# Worked Problems in Binder Design: The RelE Toxin from Bdellovibrionota

The target is the addiction module toxin RelE from Bdellovibrionota; the chain used here may be one domain of it.

Target sequence: MRRLFVQSTGFYRILNHRPDGEEILRRIEWEILNNPEVGDLVQSTGGVRKMRIADHSRGKGKRGGMRVLYLDLPDRNHTHLIWIYSKDDADDLSPSGKKMIRLLVEKIKGAFK

Starting binder, a 92-residue minibinder: MDDEEVEKTLREILALVEEIRRTKDPEKRKELRKKARRLLLDVMVALADSWSEEEEEEFVNGVGPLVEQMSDEDMERLARKLRRILRRRRAQ

Computed backbone of the complex, before any changes:
């Protein structure tokens, strides 16, 4: 009630183009509300975590489903949803990819100074 | 990465997009796209000090598509935009 979920432009576009996007978003929000430290920290990103979520429309469980990159800021009651991708579509983040995520994180944190 | 290497990398990206258009093998196309996207990210990071405030917001907020699922046409468009940013930097 007090936790605000904020979607990056890229995250929003991906879910908005899927017919099941609202269902996916609700599940992501529920998982994070239940455990704001779900998933693993991604090194060198300034606090981003990677969680796994099932892709029900493709019949995929968590292992074969999707990955969500998010940043939880508990002192602001904000959770920033940065990126979502399918295991089938993407490799792990490259060093340059992590740097780009870190730049987004710095922008997010700078807005709350 | 210095400006000459950035210019060379941008030419390589555009050449990769053209090669993708000529390639029919789906696995080879996937490999070429993966390489082009990685090179695009390298150039973006190399030019990050030169982004305007509007460019920074556009690029950072859109980073997801840049990493994972950028279309061939969008890759070409981004490469040309990054080349304009490089030229602006070199003119200073």
């Amino acid at each position: 009630m007090r936790r605000l979920f904020v979607q990056s432009t890229g995250f929003y576009r991906i879910l908005n183009h899927r017919p099941d996007g609202e269902e996916i978003l609700r599940r992501i929000e529920w998982e994070i509300l239940n455990n704001p430290e779900v998933g693993d920290l991604v090194q060198s990103t300034g606090g981003v975590r990677k969680m796994r979520i099932a892709d029900h429309s493709r019949g995929k469980g968590k292992r074969g489903g999707m990955r969500v990159l998010y940043l939880d800021l508990p002192d602001r009651n904000h959770t920033h949803l940065i990126w979502i991708y399918s295991k089938d579509d993407a490799d792990d983040l490259s060093p340059s990819g992590k740097k780009m995520i870190r730049l987004l994180v710095e922008k997010i944190k700078g807005a709350f100074k | 990465m210095d400006d000459e290497e950035v210019e060379k990398t941008l030419r390589e990206i555009l050449a990769l997009v053209e090669e993708i258009r000529r390639t029919k093998d789906p696995e080879k196309r996937k490999e070429l796209r993966k390489k082009a996207r990685r090179l695009l990210l390298d150039v973006m990071v190399a030019l990050a000090d030169s982004w305007s405030e509007e460019e920074e917001e556009e690029f950072v907020n859109g980073v997801g598509p840049l990493v994972e699922q950028m279309s061939d046409e969008d890759m070409e468009r981004l490469a040309r935009k990054l080349r304009r940013i490089l030229r602006r930097r070199r003119a200073q």

All structures and outcomes here are computed, not measured: a model predicts each complex, and its scoring of the interface decides whether a change counts as helping or hurting binding. Whether any of these designs really binds is unknown.

## L41→I

The starting design is the first incumbent. Its L41, on helix 2, sits loosely near the target's S94, S96, G97 and M100. What happens when isoleucine, a side chain of the same size but different branching, takes its place?

Result: The replacement is disfavored by the calculation, and the incumbent stays. I41 now rests against the target's S96, but the binder shifts, V45 loses its contact with S96, and W51 loses its contact with M100. The likely reason is shape: the new branching seems to cost more in neighboring contacts than it gains.

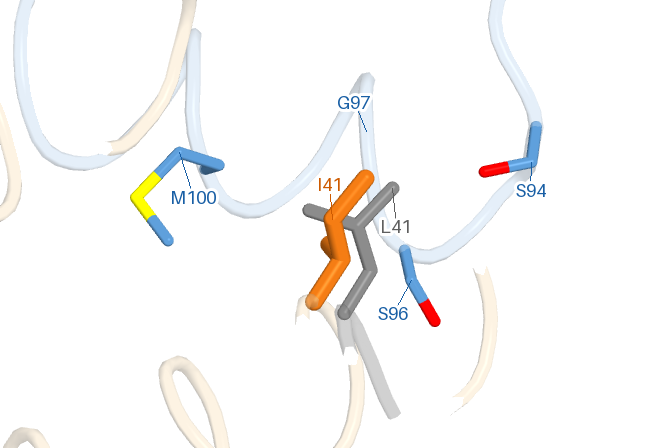
Close-up of L41→I near the target's S94, S96, G97 and M100, with the old side chain gray, the new one orange and the target's residues blue. Here and below, any dashes link polar atoms that lie close in one sampled model; the text follows the consensus of the predictions, so the two can differ.

## V60→R

V60, on helix 3, lies against the target's L103 and L104. Can this position accept a long, positively charged arginine?

Result: The modelled interface deteriorates sharply, so the incumbent is kept. The model finds no placement of this variant that can be trusted, so no new contacts can be read. Presumably a charged side chain is poorly suited to a spot lined by two leucines.

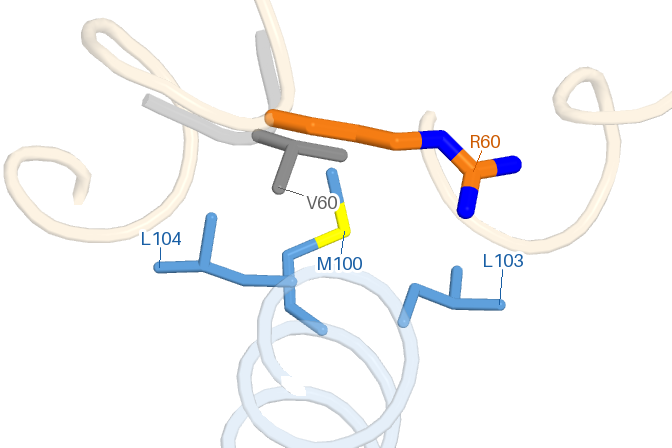
Close-up of V60→R with the target's M100, L103 and L104.

## P65→E with E68→T

P65, at helix 3, touches the target's G10 and W83. E68, in the loop that follows, touches W83 and A90. This variant places a negative charge at 65 and removes one at 68. Does the exchange pay?

Result: The calculation is indifferent, and the incumbent stays. E65 keeps W83 but loses G10. T68 contacts W83 and Y85 and forms a hydrogen bond to W83. Elsewhere, K34 gains packing against D91, and V63 against L104. The gains and losses may offset each other, but the pair cannot show what either replacement does alone.

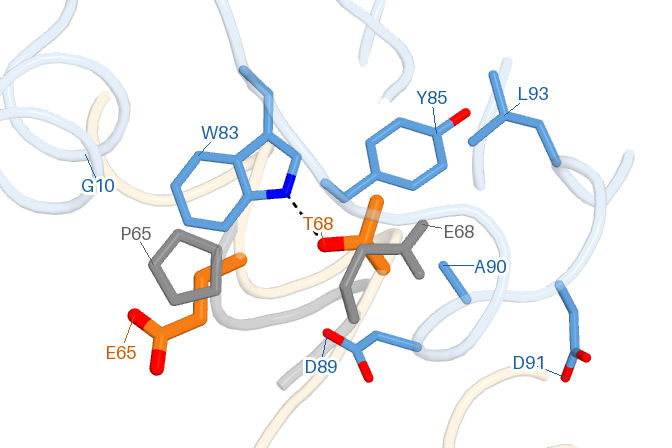
Close-up of P65→E and E68→T with the target's G10, W83, Y85, D89, A90, D91 and L93.

## A48→P

A48 lies near the end of helix 2, only grazing the target's L103. What does proline do here?

Result: The variant is strongly disfavored by the calculation, and the incumbent remains. Its predicted placement is too uncertain to interpret. With so little contact to lose, the likelier problem is the helix itself, since proline lacks the backbone hydrogen that helices normally use.

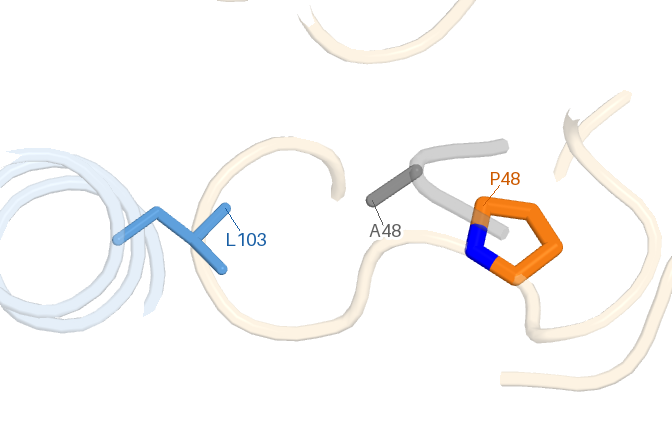
Close-up of A48→P, laid onto the earlier design's pose, with the target's L103.

## E57→Q with P65→Y

E57, on helix 3, is loosely placed near the target's K107, while P65 touches G10 and W83. One replacement removes a negative charge; the other brings in a large aromatic ring. Is the pair an improvement?

Result: No; the modelled interface deteriorates, and the incumbent holds. Q57 stays loosely near K107, and Y65 keeps W83 but loses G10. Losing a charge opposite a lysine could contribute, as could the bulk of tyrosine, but the two effects are not separated.

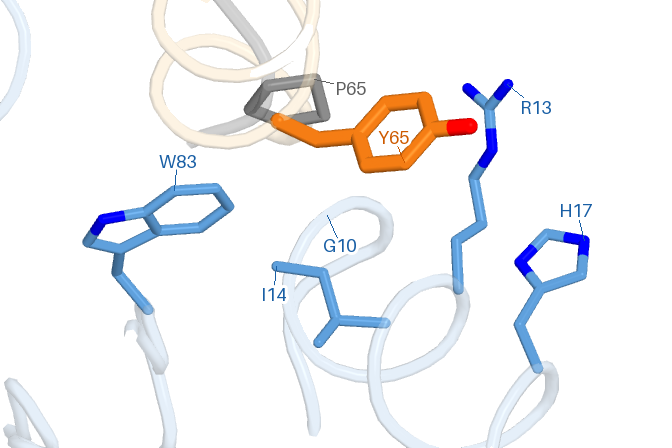
Close-up of P65→Y with the target's G10, R13, I14, H17 and W83.

## V45→Q

V45, on helix 2, packs against the target's S96, K99 and M100. Glutamine is longer and polar. Can it fill the same role?

Result: The calculation strongly disfavors this replacement, leaving the incumbent in place. The model offers no dependable position for Q45. A plausible reason is polarity: an uncharged amide is a poor substitute for a compact hydrophobic group beside M100.

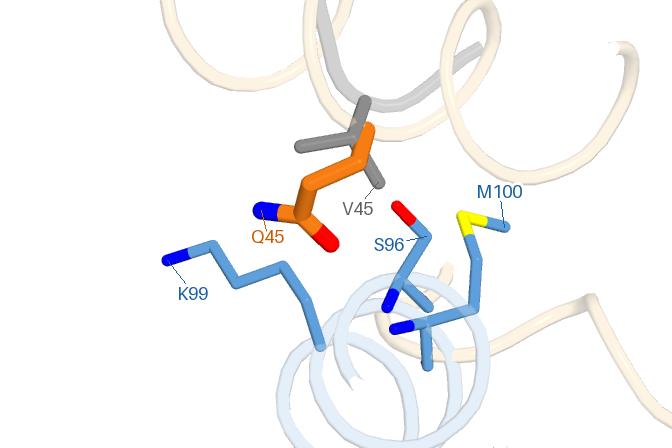
Close-up of V45→Q, laid onto the earlier design's pose, with the target's S96, K99 and M100.

## W51→Y

W51, in the loop after helix 2, packs against the target's M100 and L103. Tyrosine is also aromatic, but smaller and more polar. How much does the exchange matter?

Result: Hardly at all; the modelled interface is essentially unchanged, and the incumbent is retained. Y51 has no lasting contact with the target. The smaller ring may simply fall short, and the outcome suggests that the tryptophan's contacts add little to predicted binding.

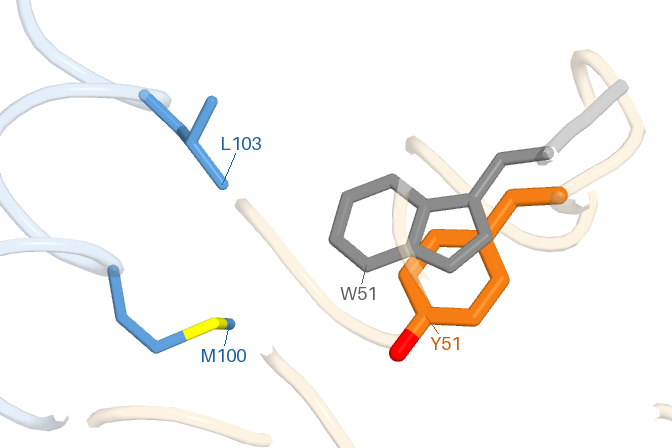
Close-up of W51→Y with the target's M100 and L103.

## N61→Q with V63→K

On helix 3, N61 pairs backbone to backbone with the target's G10, and V63 packs against M100. This variant lengthens the first side chain and gives the second a positive charge. Does the interface tolerate both?

Result: The variant is disfavored by a wide margin, and the incumbent stays. Neither new side chain can be placed reliably. Lysine's charge is an expected mismatch for the hydrophobic contact with M100, but the share owed to N61→Q remains unknown.

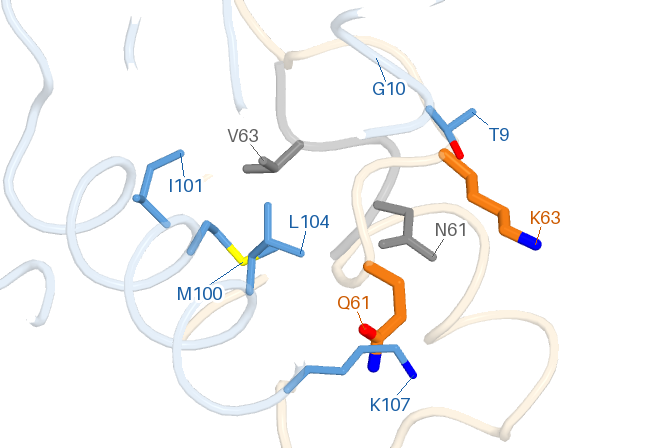
Close-up of N61→Q and V63→K, laid onto the earlier design's pose, with the target's T9, G10, M100, I101, L104 and K107.

## K34→Y with D42→N

Both positions are on helix 2. K34 forms a salt bridge with the target's D91, and D42 hydrogen-bonds to S96. The variant removes both charges. Are they needed?

Result: The modelled interface deteriorates greatly, so the incumbent is carried forward. No reliable contacts can be assigned to Y34 or N42. Tyrosine cannot replace the salt bridge to D91, which probably hurts, though the effect of D42→N is not isolated.

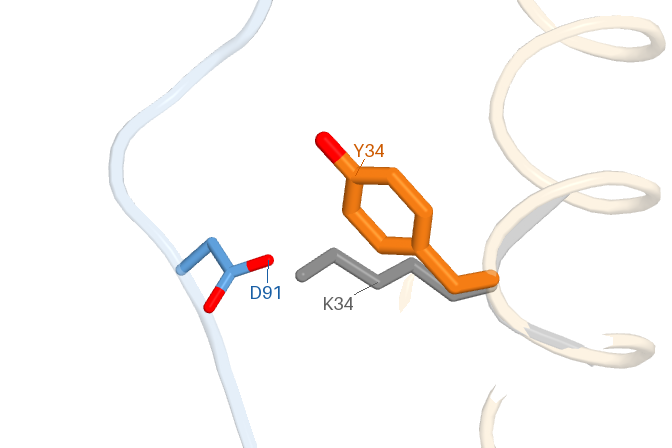
Close-up of K34→Y, laid onto the earlier design's pose, with the target's D91.

## E68→G

E68 is back in question, this time alone. In the incumbent it touches the target's W83 and A90. Glycine has no side chain to offer. Is that a loss?

Result: The replacement is favored by the calculation, and this variant becomes the incumbent. G68 only skims D89. One possible reason is charge: glutamate sits close to an acidic stretch of the target, D88 to D91, and glycine removes the likely repulsion. The earlier E68→T also removed this charge, but it came with a new one at 65.

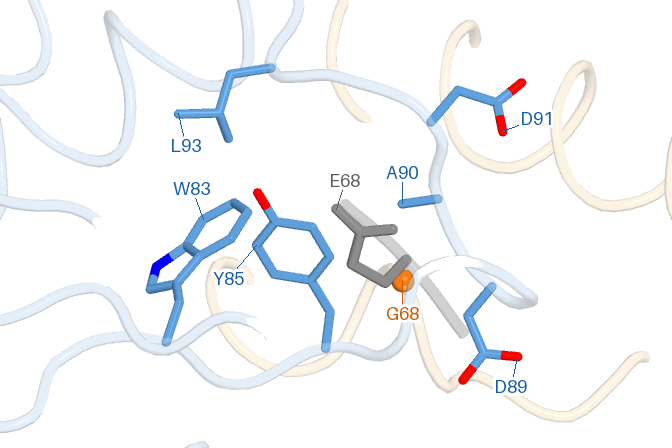
Close-up of E68→G with the target's W83, Y85, D89, A90, D91 and L93.

## D49→P with V60→L

In the new incumbent, D49, near the end of helix 2, has no lasting contact with the target. V60 packs against L103, L104 and K107. What do a proline at 49 and a larger hydrophobic residue at 60 do together?

Result: The modelled interface improves, and the pair is carried forward. P49 still has no lasting target contact. L60 packs against M100, L103 and L104, while W51 loses L103. The larger hydrophobic side chain plausibly suits this patch, but the contribution of D49→P is unresolved.

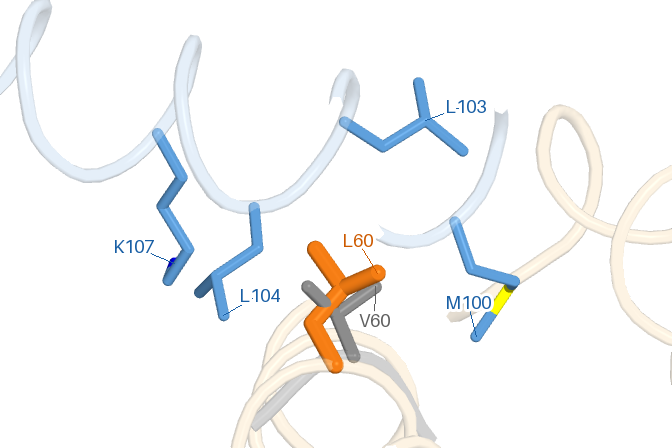
Close-up of V60→L with the target's M100, L103, L104 and K107.

## M44→P

M44, on helix 2, packs against the target's M100. Can proline stand in for it?

Result: The calculation rejects this variant strongly, and the incumbent is unchanged. The position of P44 cannot be modelled with any assurance. Proline probably disturbs the helix here, besides giving up methionine's long hydrophobic side chain.

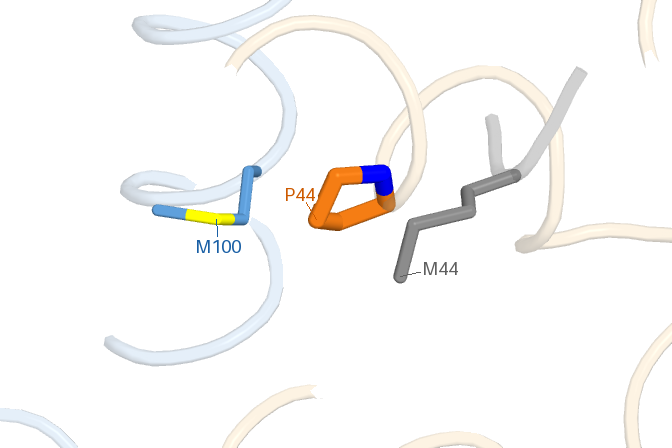
Close-up of M44→P with the target's M100.

## L60→V with N61→M

L60 packs against the target's M100, L103 and L104. Its neighbor N61 touches S8, pairs backbone to backbone with T9 and G10, and uses its side chain to hydrogen-bond to T9's backbone. This variant restores valine at 60 and puts a hydrophobic residue at 61. Better or worse?

Result: The pair is disfavored, and the incumbent survives. V60 contacts L103, L104 and K107, and M61 packs against L104. K34 gains D89, R38 gains a salt bridge with D91, and E56 gains K107, while Q69 loses its hydrogen bond to I84's backbone. Methionine cannot replace the polar contacts of N61, a likely cost, but the smaller V60 may matter too.

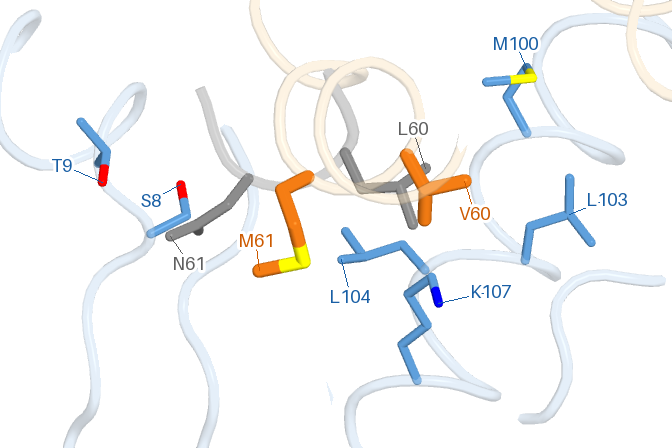
Close-up of L60→V and N61→M with the target's S8, T9, M100, L103, L104 and K107.

## N61→T

Now N61 changes alone. It starts with the same contacts to the target's S8, T9 and G10. Is a smaller polar side chain enough?

Result: There is no meaningful change in the calculation, and the incumbent stays. T61 keeps the backbone pairing with T9 and G10 but loses the packing on S8 and the side-chain hydrogen bond. The retained backbone pairing may explain why the replacement is tolerated.

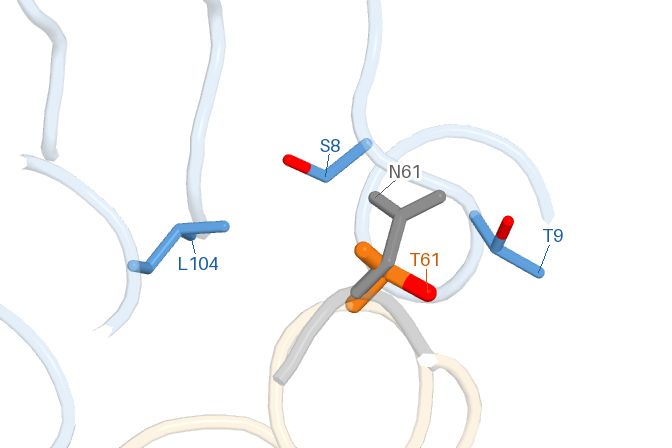
Close-up of N61→T with the target's S8, T9 and L104.

## M44→Q

M44 again packs against the target's M100. Glutamine is similar in length but polar. Does length suffice?

Result: Apparently not: the modelled interface deteriorates, and the incumbent is kept. Q44 still packs against M100, but Q69 loses its hydrogen bond to I84's backbone. A polar amide is probably a less suitable partner for M100 than methionine.

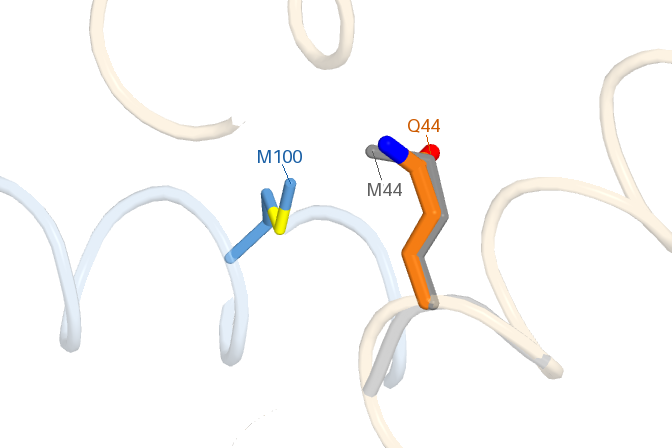
Close-up of M44→Q with the target's M100.

## F59→R

F59, on helix 3, has only light contact with the target's M100. Arginine exchanges an aromatic ring for a positive charge. Does a residue with so little contact matter?

Result: It does, and the replacement is heavily disfavored; the incumbent remains. The binder adopts a different pose, with R59 only lightly near I14. Replacing a hydrophobic ring with a charge likely upsets more than the slight contact with M100.

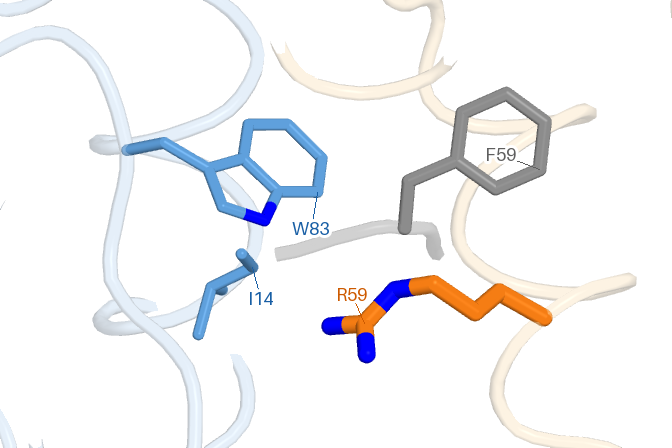
Close-up of F59→R, with the old binder laid onto the new pose, and the target's I14 and W83.

## E31→K

E31, on helix 2, has no lasting contact with the target. The replacement reverses its charge. Can a change this remote have an effect?

Result: The variant is favored by the calculation and becomes the incumbent. K31 also has no lasting target contact. Elsewhere, K34 gains packing on D89, L66 packs against R13, and Q69 exchanges its hydrogen bond to I84's backbone for one to D89. These shifts accompany the improvement, but the contacts do not show how K31 causes it.

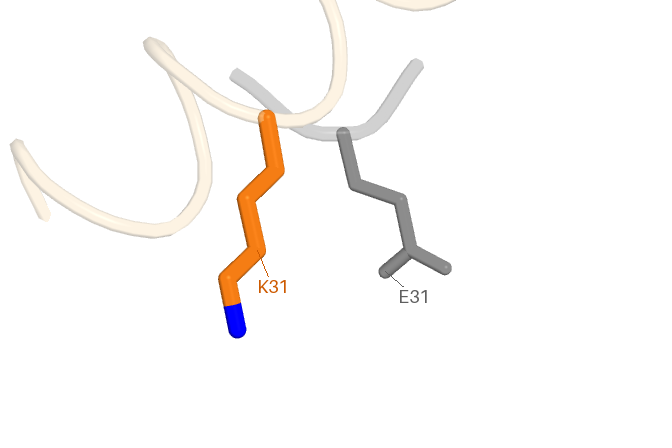
Close-up of E31→K, where no target residue is close enough to be drawn.

## N61→S

In this incumbent, N61 touches the target's S8, pairs backbone to backbone with T9 and G10, and hydrogen-bonds to T9, including its backbone. Serine is smaller still. Does it serve as well?

Result: It does not; the replacement is disfavored, and the incumbent stands. S61 keeps only the backbone pairing. P65 gains a backbone hydrogen bond to W83 but loses G10, and K34 loses D89. Serine's small size probably costs side-chain contacts, though threonine lost similar ones without a clear penalty.

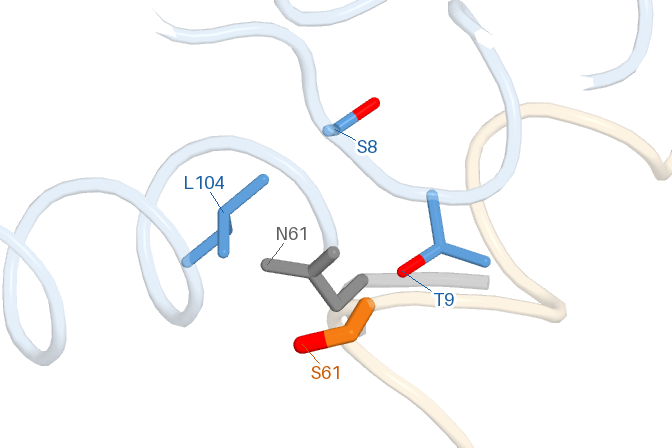
Close-up of N61→S with the target's S8, T9 and L104.

## The design after all replacements

The best design overall is the E31→K variant, which also carries E68→G, D49→P and V60→L. The calculation favors it strongly over the starting design.

Final sequence: MDDEEVEKTLREILALVEEIRRTKDPEKRKKLRKKARRLLLDVMVALAPSWSEEEEEEFLNGVGPLVGQMSDEDMERLARKLRRILRRRRAQ

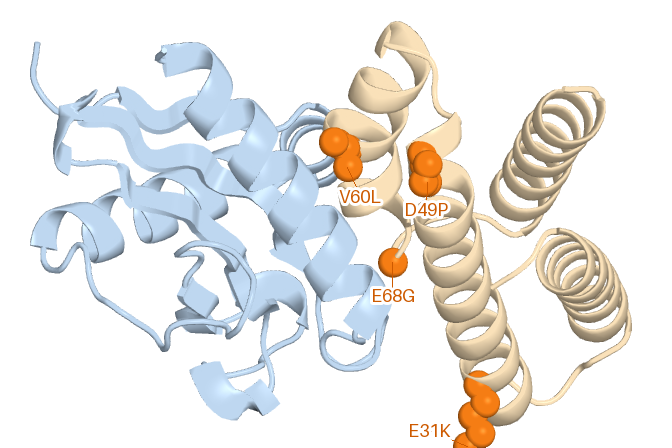
The whole final complex, with the target pale blue, the binder pale orange and the side chains that differ from the start shown as orange spheres.

## What this target wants from a binder

The predictions favor a hydrophobic center facing the target's M100, L103 and L104. Positions 44, 45 and 60 carry much of it: methionine at 44, valine at 45, and valine or, probably better, leucine at 60. Polar replacements at 44 and 45 and a charge at 60 are all disfavored. F59 is best left hydrophobic, and V63 probably is too, although V63→K was tried only alongside N61→Q. W51 appears more negotiable.

Around this center, the predictions favor charges that match the target. K34 faces the acidic D89 and D91, D42 bonds to S96, and E57 forms a salt bridge with K107 in the final model. Variants that remove these charges do worse, but always in pairs, so no single charge is proven essential. Near the same acidic loop, a small neutral glycine at 68 is preferred to glutamate.

At 61, the backbone pairing with T9 and G10 persists with asparagine, threonine or serine. Asparagine and threonine score alike, while serine is less favored. P65 is a sensible residue to keep, since neither pair that alters it brings a gain.

Proline is best avoided at 44 and 48, though at 49 it belongs to a favored pair. Finally, E31→K shows that a residue without target contact can still change the prediction, for reasons the contacts leave open.